Which part of the target does the binder cover? It is a patch where strands, a loop and a helix meet, with greasy side chains in the middle and acidic ones along one side. The target is a HicB-like antitoxin of toxin-antitoxin system domain-containing protein, from Bacteria, and the binder is a nanobody, a single antibody domain that makes its contacts through the loops CDR1, CDR2 and CDR3. Every structure here is a computed model, and whether a mutation helps, hurts or leaves binding alone is likewise a calculation, not a measurement.

Target sequence: MGKTRAYKVIFEPAEEGGYTVYVPSLPGCISEGDTYEEALANVKEAIKGWIEVSEQFGDEIPQSDVIVDVVEISLSDEQTA

Starting binder sequence: QVQLQESGGGLEQAGDSLRLSCAASGLTLSNNAMGWFRQAPGKEREFVAYIARRTSLTYYTNSVKGRFTISRDNAKNTVYLQMNSLKPEDTAVYYCARFRKPGYVELEGGYDYWGQGTQVTVSS

This is the structural model for those sequences.
């Protein structure tokens, strides 16, 4: 059986370039990269490391991930039905 | 050449506050994630706090969460650790370090430059 798992990750662009990436469902699982691709590769390694440490201590990996949604609000008086 | 120099340590009483500083030369803190670690007598060095590069993303070990705050001042090229509600268990040499390798931020192997440390002693 394959061992592919999926985790939602958050990329935060840095002002001077590059990204900080963190995994909301895995506390302390954070990485960085100078490009999007580097940051993506680095966060994959960080996830593996997080899981390895968690398994070493017998901790359960979180059962649920976060939900990401988009909420639209009106801040000015636009038309209504 | 990269150098990190911690300062601000001292003798405090339980319940007091103390601010540590980590001045950097040879690197620009606005472009680097940083961490604080501490080593109590007879123990291994342990993670305390992390701050991401140029963002407000921070992370703390559970024993200091709510009491310690990591921050930085890019104009002064300095990272701070504000320590409130100090406990005798906080007694340690405190080190700042630059995070550079992909990995879990609590693991010291992900940090490549380390300061010399500053002693914090908290008496009861």
């Amino acid at each position: 059986m394959g061992k592919t798992r999926a985790y939602k990750v958050i990329f935060e662009p840095a002002e001077e370039g590059g990204y900080t990436v963190y995994v909301p469902s895995l506390p302390g699982c954070i990485s960085e990269g100078d490009t999007y691709e580097e940051a993506l590769a680095n966060v994959k390694e960080a996830i593996k490391g997080w899981i390895e440490v968690s398994e070493q201590f017998g901790d359960e990996i979180p059962q649920s991930d976060v939900i990401v949604d988009v909420v639209e609000i009106s801040l000015s008086d636009e038309q209504t039905a | 050449q990269v150098q990190l120099q911690e300062s601000g340590g001292g003798l405090e009483q339980a319940g007091d506050s103390l601010r540590l500083s980590c001045a950097a030369s040879g690197l620009t803190l606005s472009n680097n994630a940083m961490g604080w670690f501490r080593q109590a007598p007879g123990k291994e060095r342990e993670f305390v706090a992390y701050i991401a590069r140029r963002t407000s993303l921070t992370y703390y070990t559970n024993s200091v969460k709510g009491r310690f705050t990591i921050s930085r001042d890019n104009a002064k090229n300095t990272v701070y650790l504000q320590m409130n509600s100090l406990k005798p268990e906080d007694t340690a040499v405190y080190y700042c370090a630059r995070f550079r390798k992909p990995g879990y931020v609590e693991l010291e192997g992900g940090y490549d430059y380390w300061g010399q440390g500053t002693q914090v002693t908290v008496s009861s």

How does the starting nanobody sit on that patch? Residues are numbered straight along each chain, not by an antibody scheme. In the model, CDR2 does much of the work: the binder's Y50 and L57 lie against the target's strand residue I30, L57 also touches the target's Y22, and R53 and R54 pair with acidic residues. Y59 rests on the target's loop residues P27 and G28. From CDR3, Y104 and V105 reach G28, with Y104 also touching the target's helix residue W50.

### V105->Y in CDR3

Claim: the V105->Y variant is a better binder than the current lead, which is still the starting design. Agree or disagree?

Disagree; it is predicted to bind worse, so V105 stays. Valine packs on the target's G28 and I30, where loop meets strand. The model gives no dependable placement for the tyrosine. A likely reason is size: the much larger side chain may not fit where a compact one did.

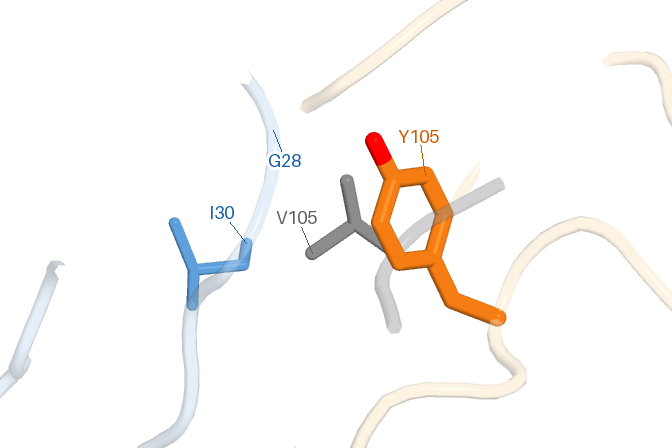
Close-up of V105->Y, with the old side chain in gray, the new one in orange and the target's G28 and I30 in blue. In every panel, a dashed line is a polar contact in that particular model; a bond that most other predictions lack is treated as absent in the text.

### R54->K in CDR2

Would R54->K strengthen how the binder grips the target?

Yes, the predicted grip is stronger, and K54 is carried into the current lead. The arginine packs on the target's E15 and E16 and forms salt bridges with both. The lysine is modelled against the target's A14 instead, without those salt bridges. Positive charge is kept near an acidic stretch, but the listed contacts do not explain why the variant gains.

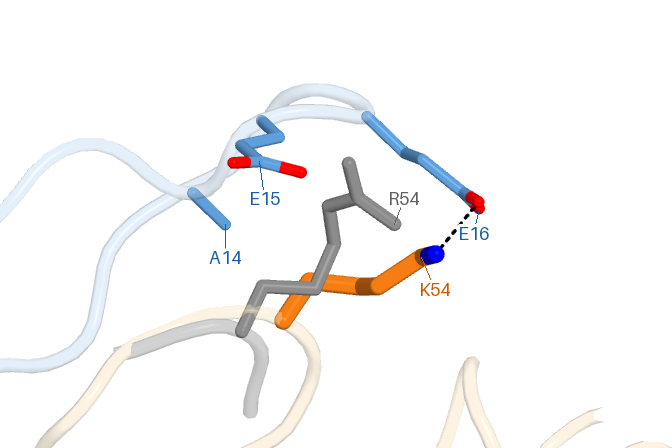
Close-up of R54->K, with the target's A14, E15 and E16 drawn.

### Y50->S in CDR2

True or false: compared with the current lead, Y50->S changes binding to the target very little?

False; binding is predicted to deteriorate by a large margin, and Y50 is kept. The tyrosine lies against the target's I30 and hydrogen-bonds to E32, both on a strand. The serine's position is not modelled with confidence. Serine is small and has no ring, so it probably cannot cover I30 as tyrosine does.

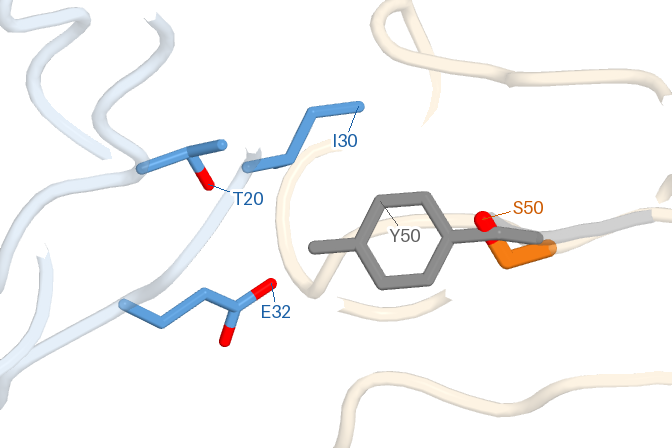
Close-up of Y50->S, the variant laid onto the earlier design's pose, with the target's T20, I30 and E32 drawn.

### N31->H in CDR1 with R53->I in CDR2

Claim: the variant carrying both N31->H and R53->I is a better binder than the current lead. Agree or disagree?

Disagree; the pair is expected to bind worse, and neither mutation is kept. N31 makes only slight contact with the target's E16. R53 does far more: it forms salt bridges with the target's E32 and D34 and also hydrogen-bonds along that strand edge. Neither replacement has a reliable modelled position. Isoleucine carries no charge and cannot form salt bridges, a plausible part of the loss, but this variant cannot divide the blame between its two mutations.

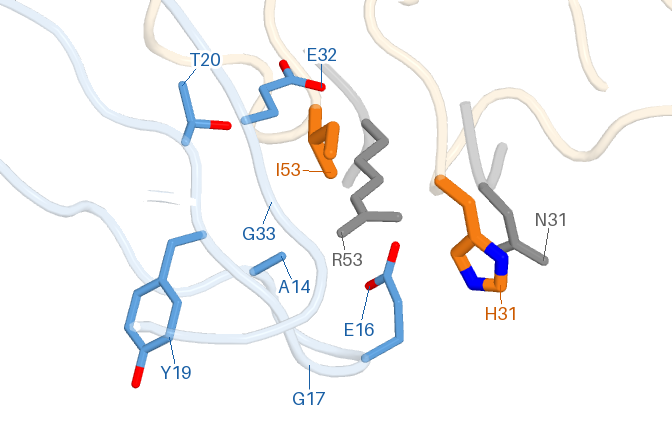
Close-up of N31->H and R53->I, with the target's A14, E16, G17, Y19, T20, E32 and G33 drawn.

### A33->H in CDR1

Would A33->H strengthen how the binder grips the target?

No, it weakens the predicted grip, and the alanine remains. A33 only brushes the target's E32, so there is little direct contact to lose. The histidine cannot be placed with confidence. It is much bulkier than alanine, and crowding at this close-set spot is a reasonable guess at the cause.

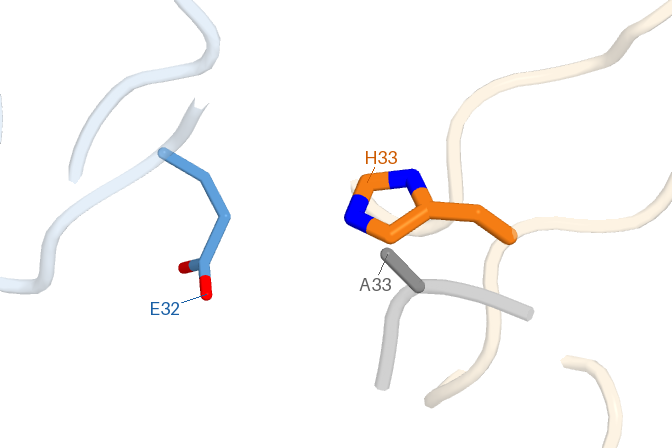
Close-up of A33->H, with the target's E32 drawn.

### Y50->Q in CDR2

True or false: compared with the current lead, Y50->Q changes binding to the target very little?

False; binding is predicted to deteriorate, so Y50 stays again. The tyrosine's packing on the target's I30 and its hydrogen bond to E32 are what the mutation puts at risk, and the model does not settle where glutamine goes. Glutamine is longer than serine and can hydrogen-bond, yet it too lacks an aromatic ring. That shared lack is the likelier problem.

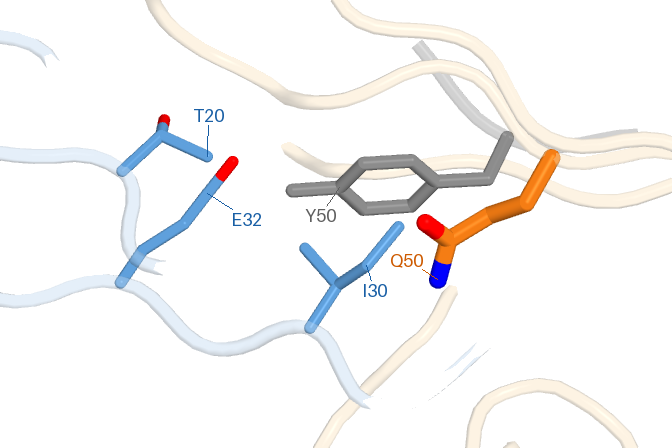
Close-up of Y50->Q, with the target's T20, I30 and E32 drawn.

### Y50->K in CDR2

Claim: the Y50->K variant is a better binder than the current lead. Agree or disagree?

Disagree; it is predicted to bind far worse, and Y50 is retained. A positive charge near the target's E32 might look attractive, but no trustworthy contact appears for the lysine. Like serine and glutamine, it has no ring to lay on the target's I30. The inference is that charge does not make up for losing the aromatic surface.

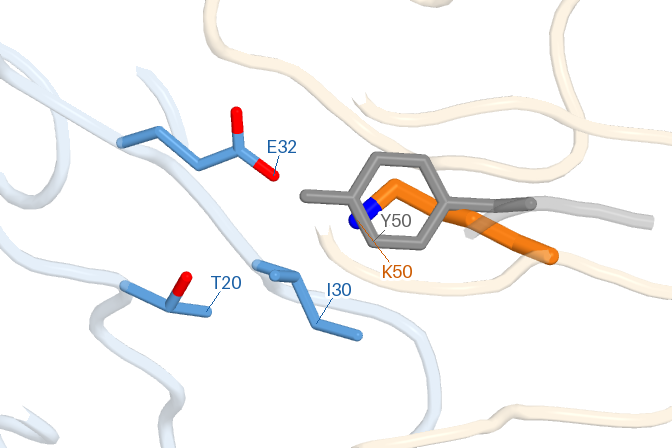
Close-up of Y50->K, with the target's T20, I30 and E32 drawn.

### F99->M in CDR3

Would F99->M strengthen how the binder grips the target?

No, predicted binding stays roughly where it was, and the current lead keeps F99. The phenylalanine only grazes the target's I30, S31 and E32, and the methionine makes no lasting contact. Elsewhere, the binder's K54 gains a salt bridge with the target's D34 and a hydrogen bond to the backbone of G17, and T55 gains one to T20, while P102 loses its packing on E45. Both side chains are hydrophobic and sit at the margin, which may be why the swap matters so little.

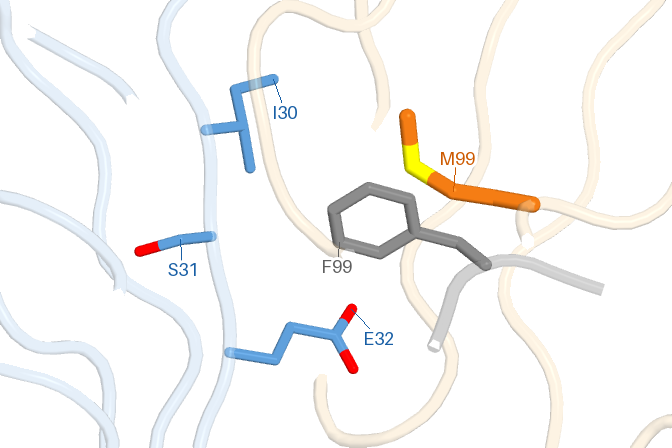
Close-up of F99->M, with the target's I30, S31 and E32 drawn.

### G103->R in CDR3

True or false: compared with the current lead, G103->R changes binding to the target very little?

False; binding is predicted to deteriorate, and the glycine stays. G103 lies close to the target, lightly touching I30, S31, N42 and A46 between strand and helix. The arginine has no confident position there. Glycine has no side chain, so a long one probably crowds a tight fit.

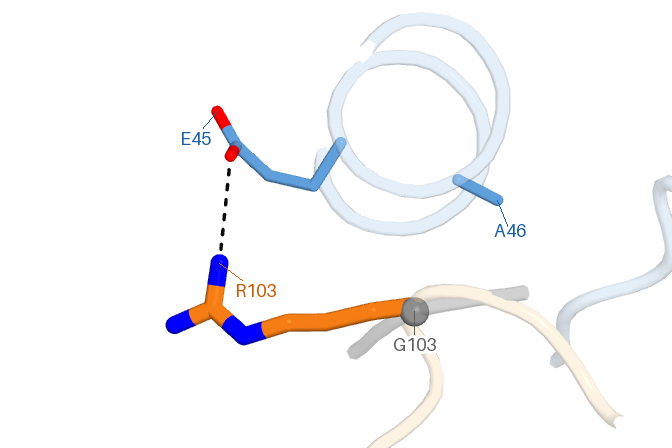
Close-up of G103->R, with the target's E45 and A46 drawn.

### L57->P in CDR2

Claim: the L57->P variant is a better binder than the current lead. Agree or disagree?

Disagree; the prediction is weaker binding, and L57 is kept. The leucine packs on the target's strand residues Y22 and I30, while the proline's contacts are left uncertain. Proline is rigid and offers a smaller greasy surface than leucine, so it may cover these residues less well.

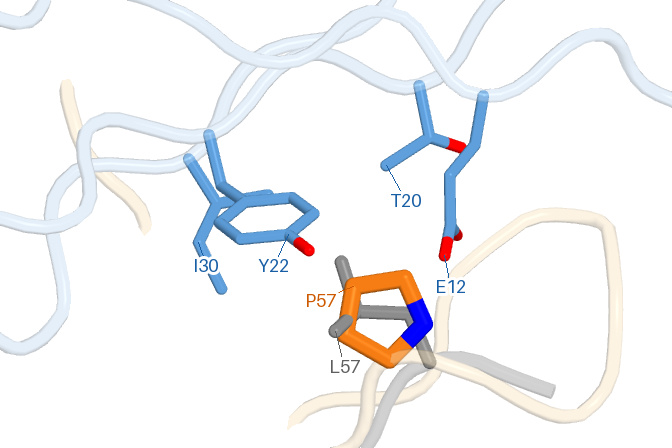
Close-up of L57->P, with the target's E12, T20, Y22 and I30 drawn.

### G103->S with Y104->V, both in CDR3

Would G103->S and Y104->V together strengthen how the binder grips the target?

No, together they weaken the predicted grip, and both are dropped. G103 makes light contact with the target's I30, S31, N42 and A46, while Y104 packs on G28, C29, W50 and V53. Neither new side chain is placed reliably. Serine adds bulk where glycine had none, which may contribute, but the two mutations are not separated here.

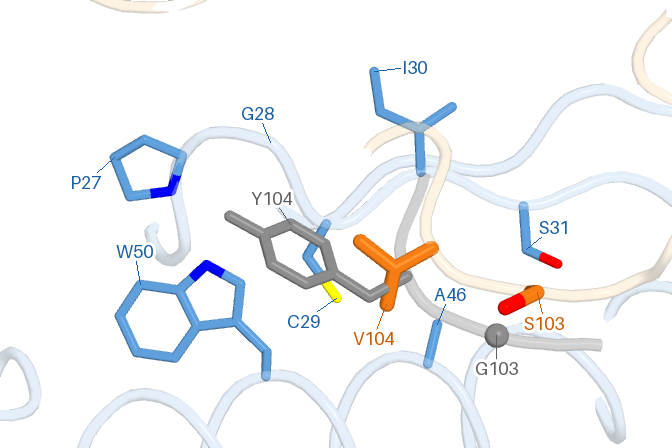
Close-up of G103->S and Y104->V, with the target's P27, G28, C29, I30, S31, A46 and W50 drawn.

### R53->L in CDR2

True or false: compared with the current lead, R53->L changes binding to the target very little?

False; binding is predicted to deteriorate, and R53 remains. The arginine packs on the target's E32, forms salt bridges with E32 and D34, and hydrogen-bonds to the backbone of G33. The model finds no firm place for the leucine. An uncharged, greasy side chain cannot replace those salt bridges, which probably accounts for much of the loss.

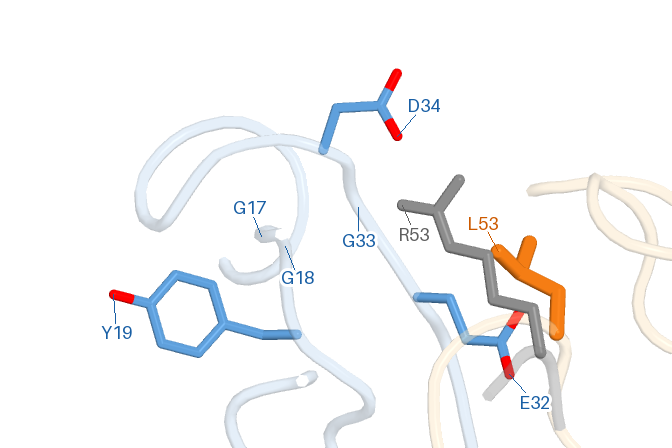
Close-up of R53->L, with the target's G17, G18, Y19, E32, G33 and D34 drawn.

### Y104->N in CDR3

Claim: the Y104->N variant is a better binder than the current lead. Agree or disagree?

Agree, it is predicted to bind better, and N104 joins the current lead. The tyrosine packs on the target's G28, C29, W50 and V53; the asparagine keeps only G28 and W50. In exchange, the binder's Y59 gains a hydrogen bond to the backbone of G28, V105 gains a backbone-to-backbone one with G28, and T55 gains one to T20. Y50 loses its hydrogen bond to E32. Perhaps the smaller, polar side chain lets its neighbors settle better around G28.

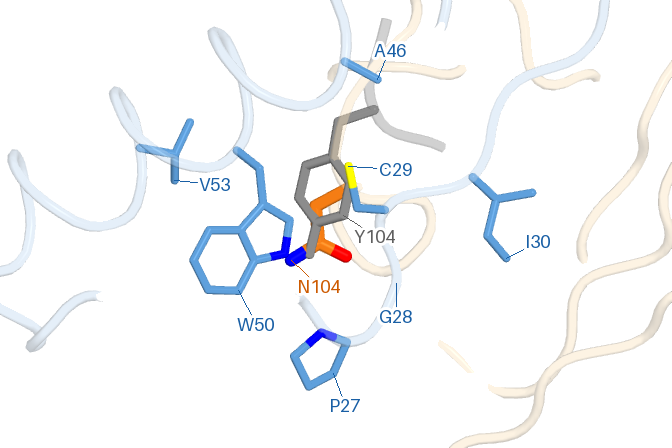
Close-up of Y104->N, with the target's P27, G28, C29, I30, A46, W50 and V53 drawn.

### Y59->G in CDR2

Would Y59->G strengthen how the binder grips the target?

No, it weakens the predicted grip severely, and Y59 is kept. The tyrosine packs on the target's G28 and I30 and hydrogen-bonds to the backbone of G28. The glycine has no confidently modelled contact. With no side chain, it can supply neither the packing nor that bond, a likely reason for so large a loss.

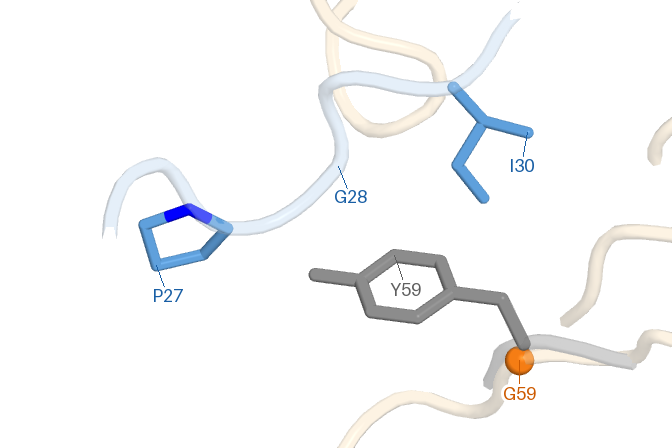
Close-up of Y59->G, with the target's P27, G28 and I30 drawn.

### L107->F in CDR3

True or false: compared with the current lead, L107->F changes binding to the target very little?

False; binding is predicted to improve, and F107 enters the current lead. The leucine packs on V53 of the target's helix. The phenylalanine keeps that contact and adds the target's own F57, further along the same helix. A larger aromatic side chain probably covers more of this greasy surface.

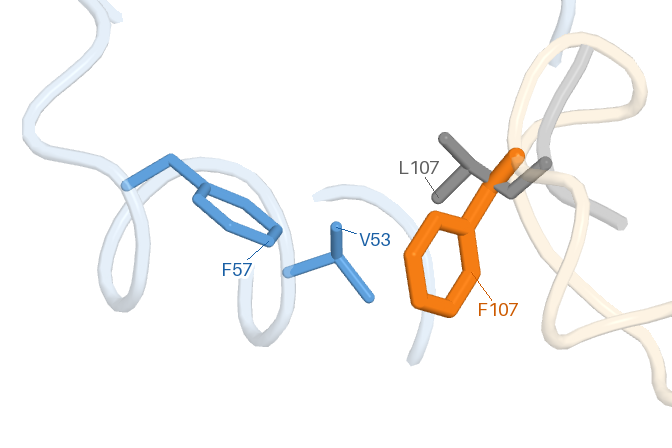
Close-up of L107->F, with the target's V53 and F57 drawn.

### T55->S with L57->F, both in CDR2

Claim: the variant carrying both T55->S and L57->F is a better binder than the current lead. Agree or disagree?

Agree, the pair is predicted to bind better, and both mutations are carried forward. T55 packs on the target's E12, A14 and T20 and hydrogen-bonds to T20; S55 holds no steady contact. At position 57, leucine packs on T20, Y22 and I30, and phenylalanine keeps all three while adding E12. The larger aromatic surface may outweigh what is lost at 55, but the mutations were not tried apart.

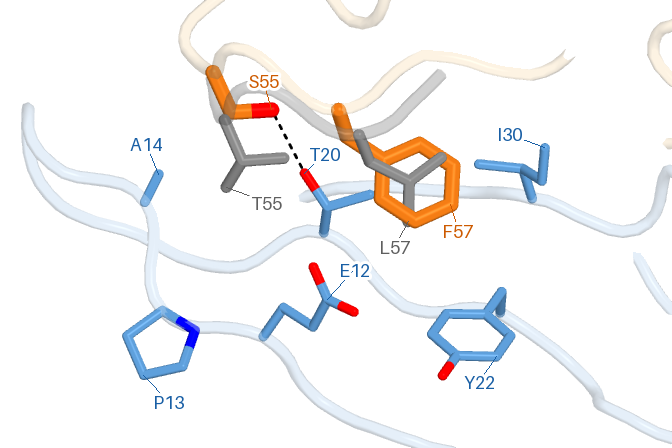
Close-up of T55->S and L57->F, with the target's E12, P13, A14, T20, Y22 and I30 drawn.

### G103->Q in CDR3

Would G103->Q strengthen how the binder grips the target?

No, it weakens the predicted grip by a wide margin, and G103 stays. The glycine lightly touches the target's G28, C29, I30, A46, G49 and W50. The glutamine packs on G49, and the binder's R53 gains a salt bridge with E32, yet these additions do not rescue the variant. As with arginine, added bulk in a tight spot is the likeliest explanation.

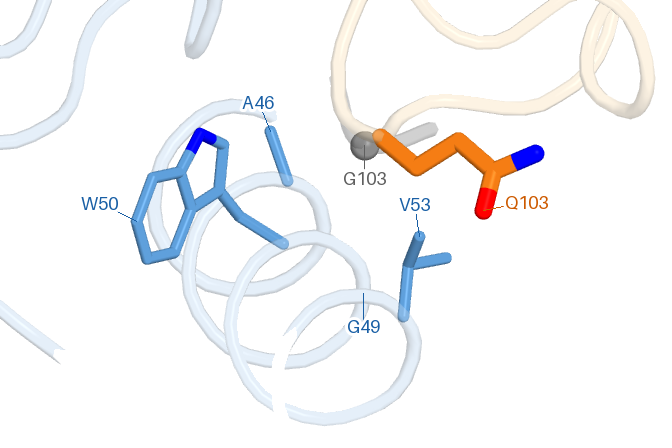
Close-up of G103->Q, with the target's A46, G49, W50 and V53 drawn.

### The overall best

Which design comes out ahead? It is the current lead after T55->S and L57->F, which also carries R54->K, Y104->N and L107->F. It is predicted to bind far better than the starting design, though its modelled interface earns only moderate confidence.

Final binder sequence: QVQLQESGGGLEQAGDSLRLSCAASGLTLSNNAMGWFRQAPGKEREFVAYIARKSSFTYYTNSVKGRFTISRDNAKNTVYLQMNSLKPEDTAVYYCARFRKPGNVEFEGGYDYWGQGTQVTVSS

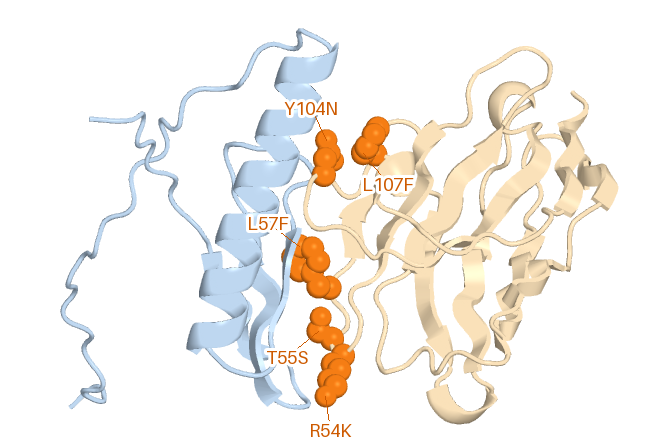
The whole final complex, with the target in pale blue, the binder in pale orange and the side chains that differ from the start as orange spheres.

### What this target wants from a binder

Which positions carry the interface? In CDR2, the predictions favor tyrosine at 50, against the target's I30, and at 59, against G28 and I30. Serine, glutamine and lysine all fail at 50, as does glycine at 59. Position 57 wants a broad greasy side chain over the target's T20, Y22 and I30: proline does worse, and phenylalanine looks promising, though it was tried only alongside T55->S.

Where does charge belong? It belongs beside the target's acidic E32 and D34. Arginine is favored at 53 over leucine, and isoleucine also did worse, though paired with N31->H. Lysine is favored over arginine at 54, and in the final model it pairs with D34.

What suits CDR3? A compact valine is favored over tyrosine at 105, beside G28 and I30. Asparagine is favored over tyrosine at 104, and phenylalanine over leucine at 107, where it meets the helix residues V53 and F57.

What should be avoided? Bulk in tight places: the predictions favor leaving A33 and G103 small. A new contact is no guarantee either, since G103->Q gains some and is still predicted to bind far worse.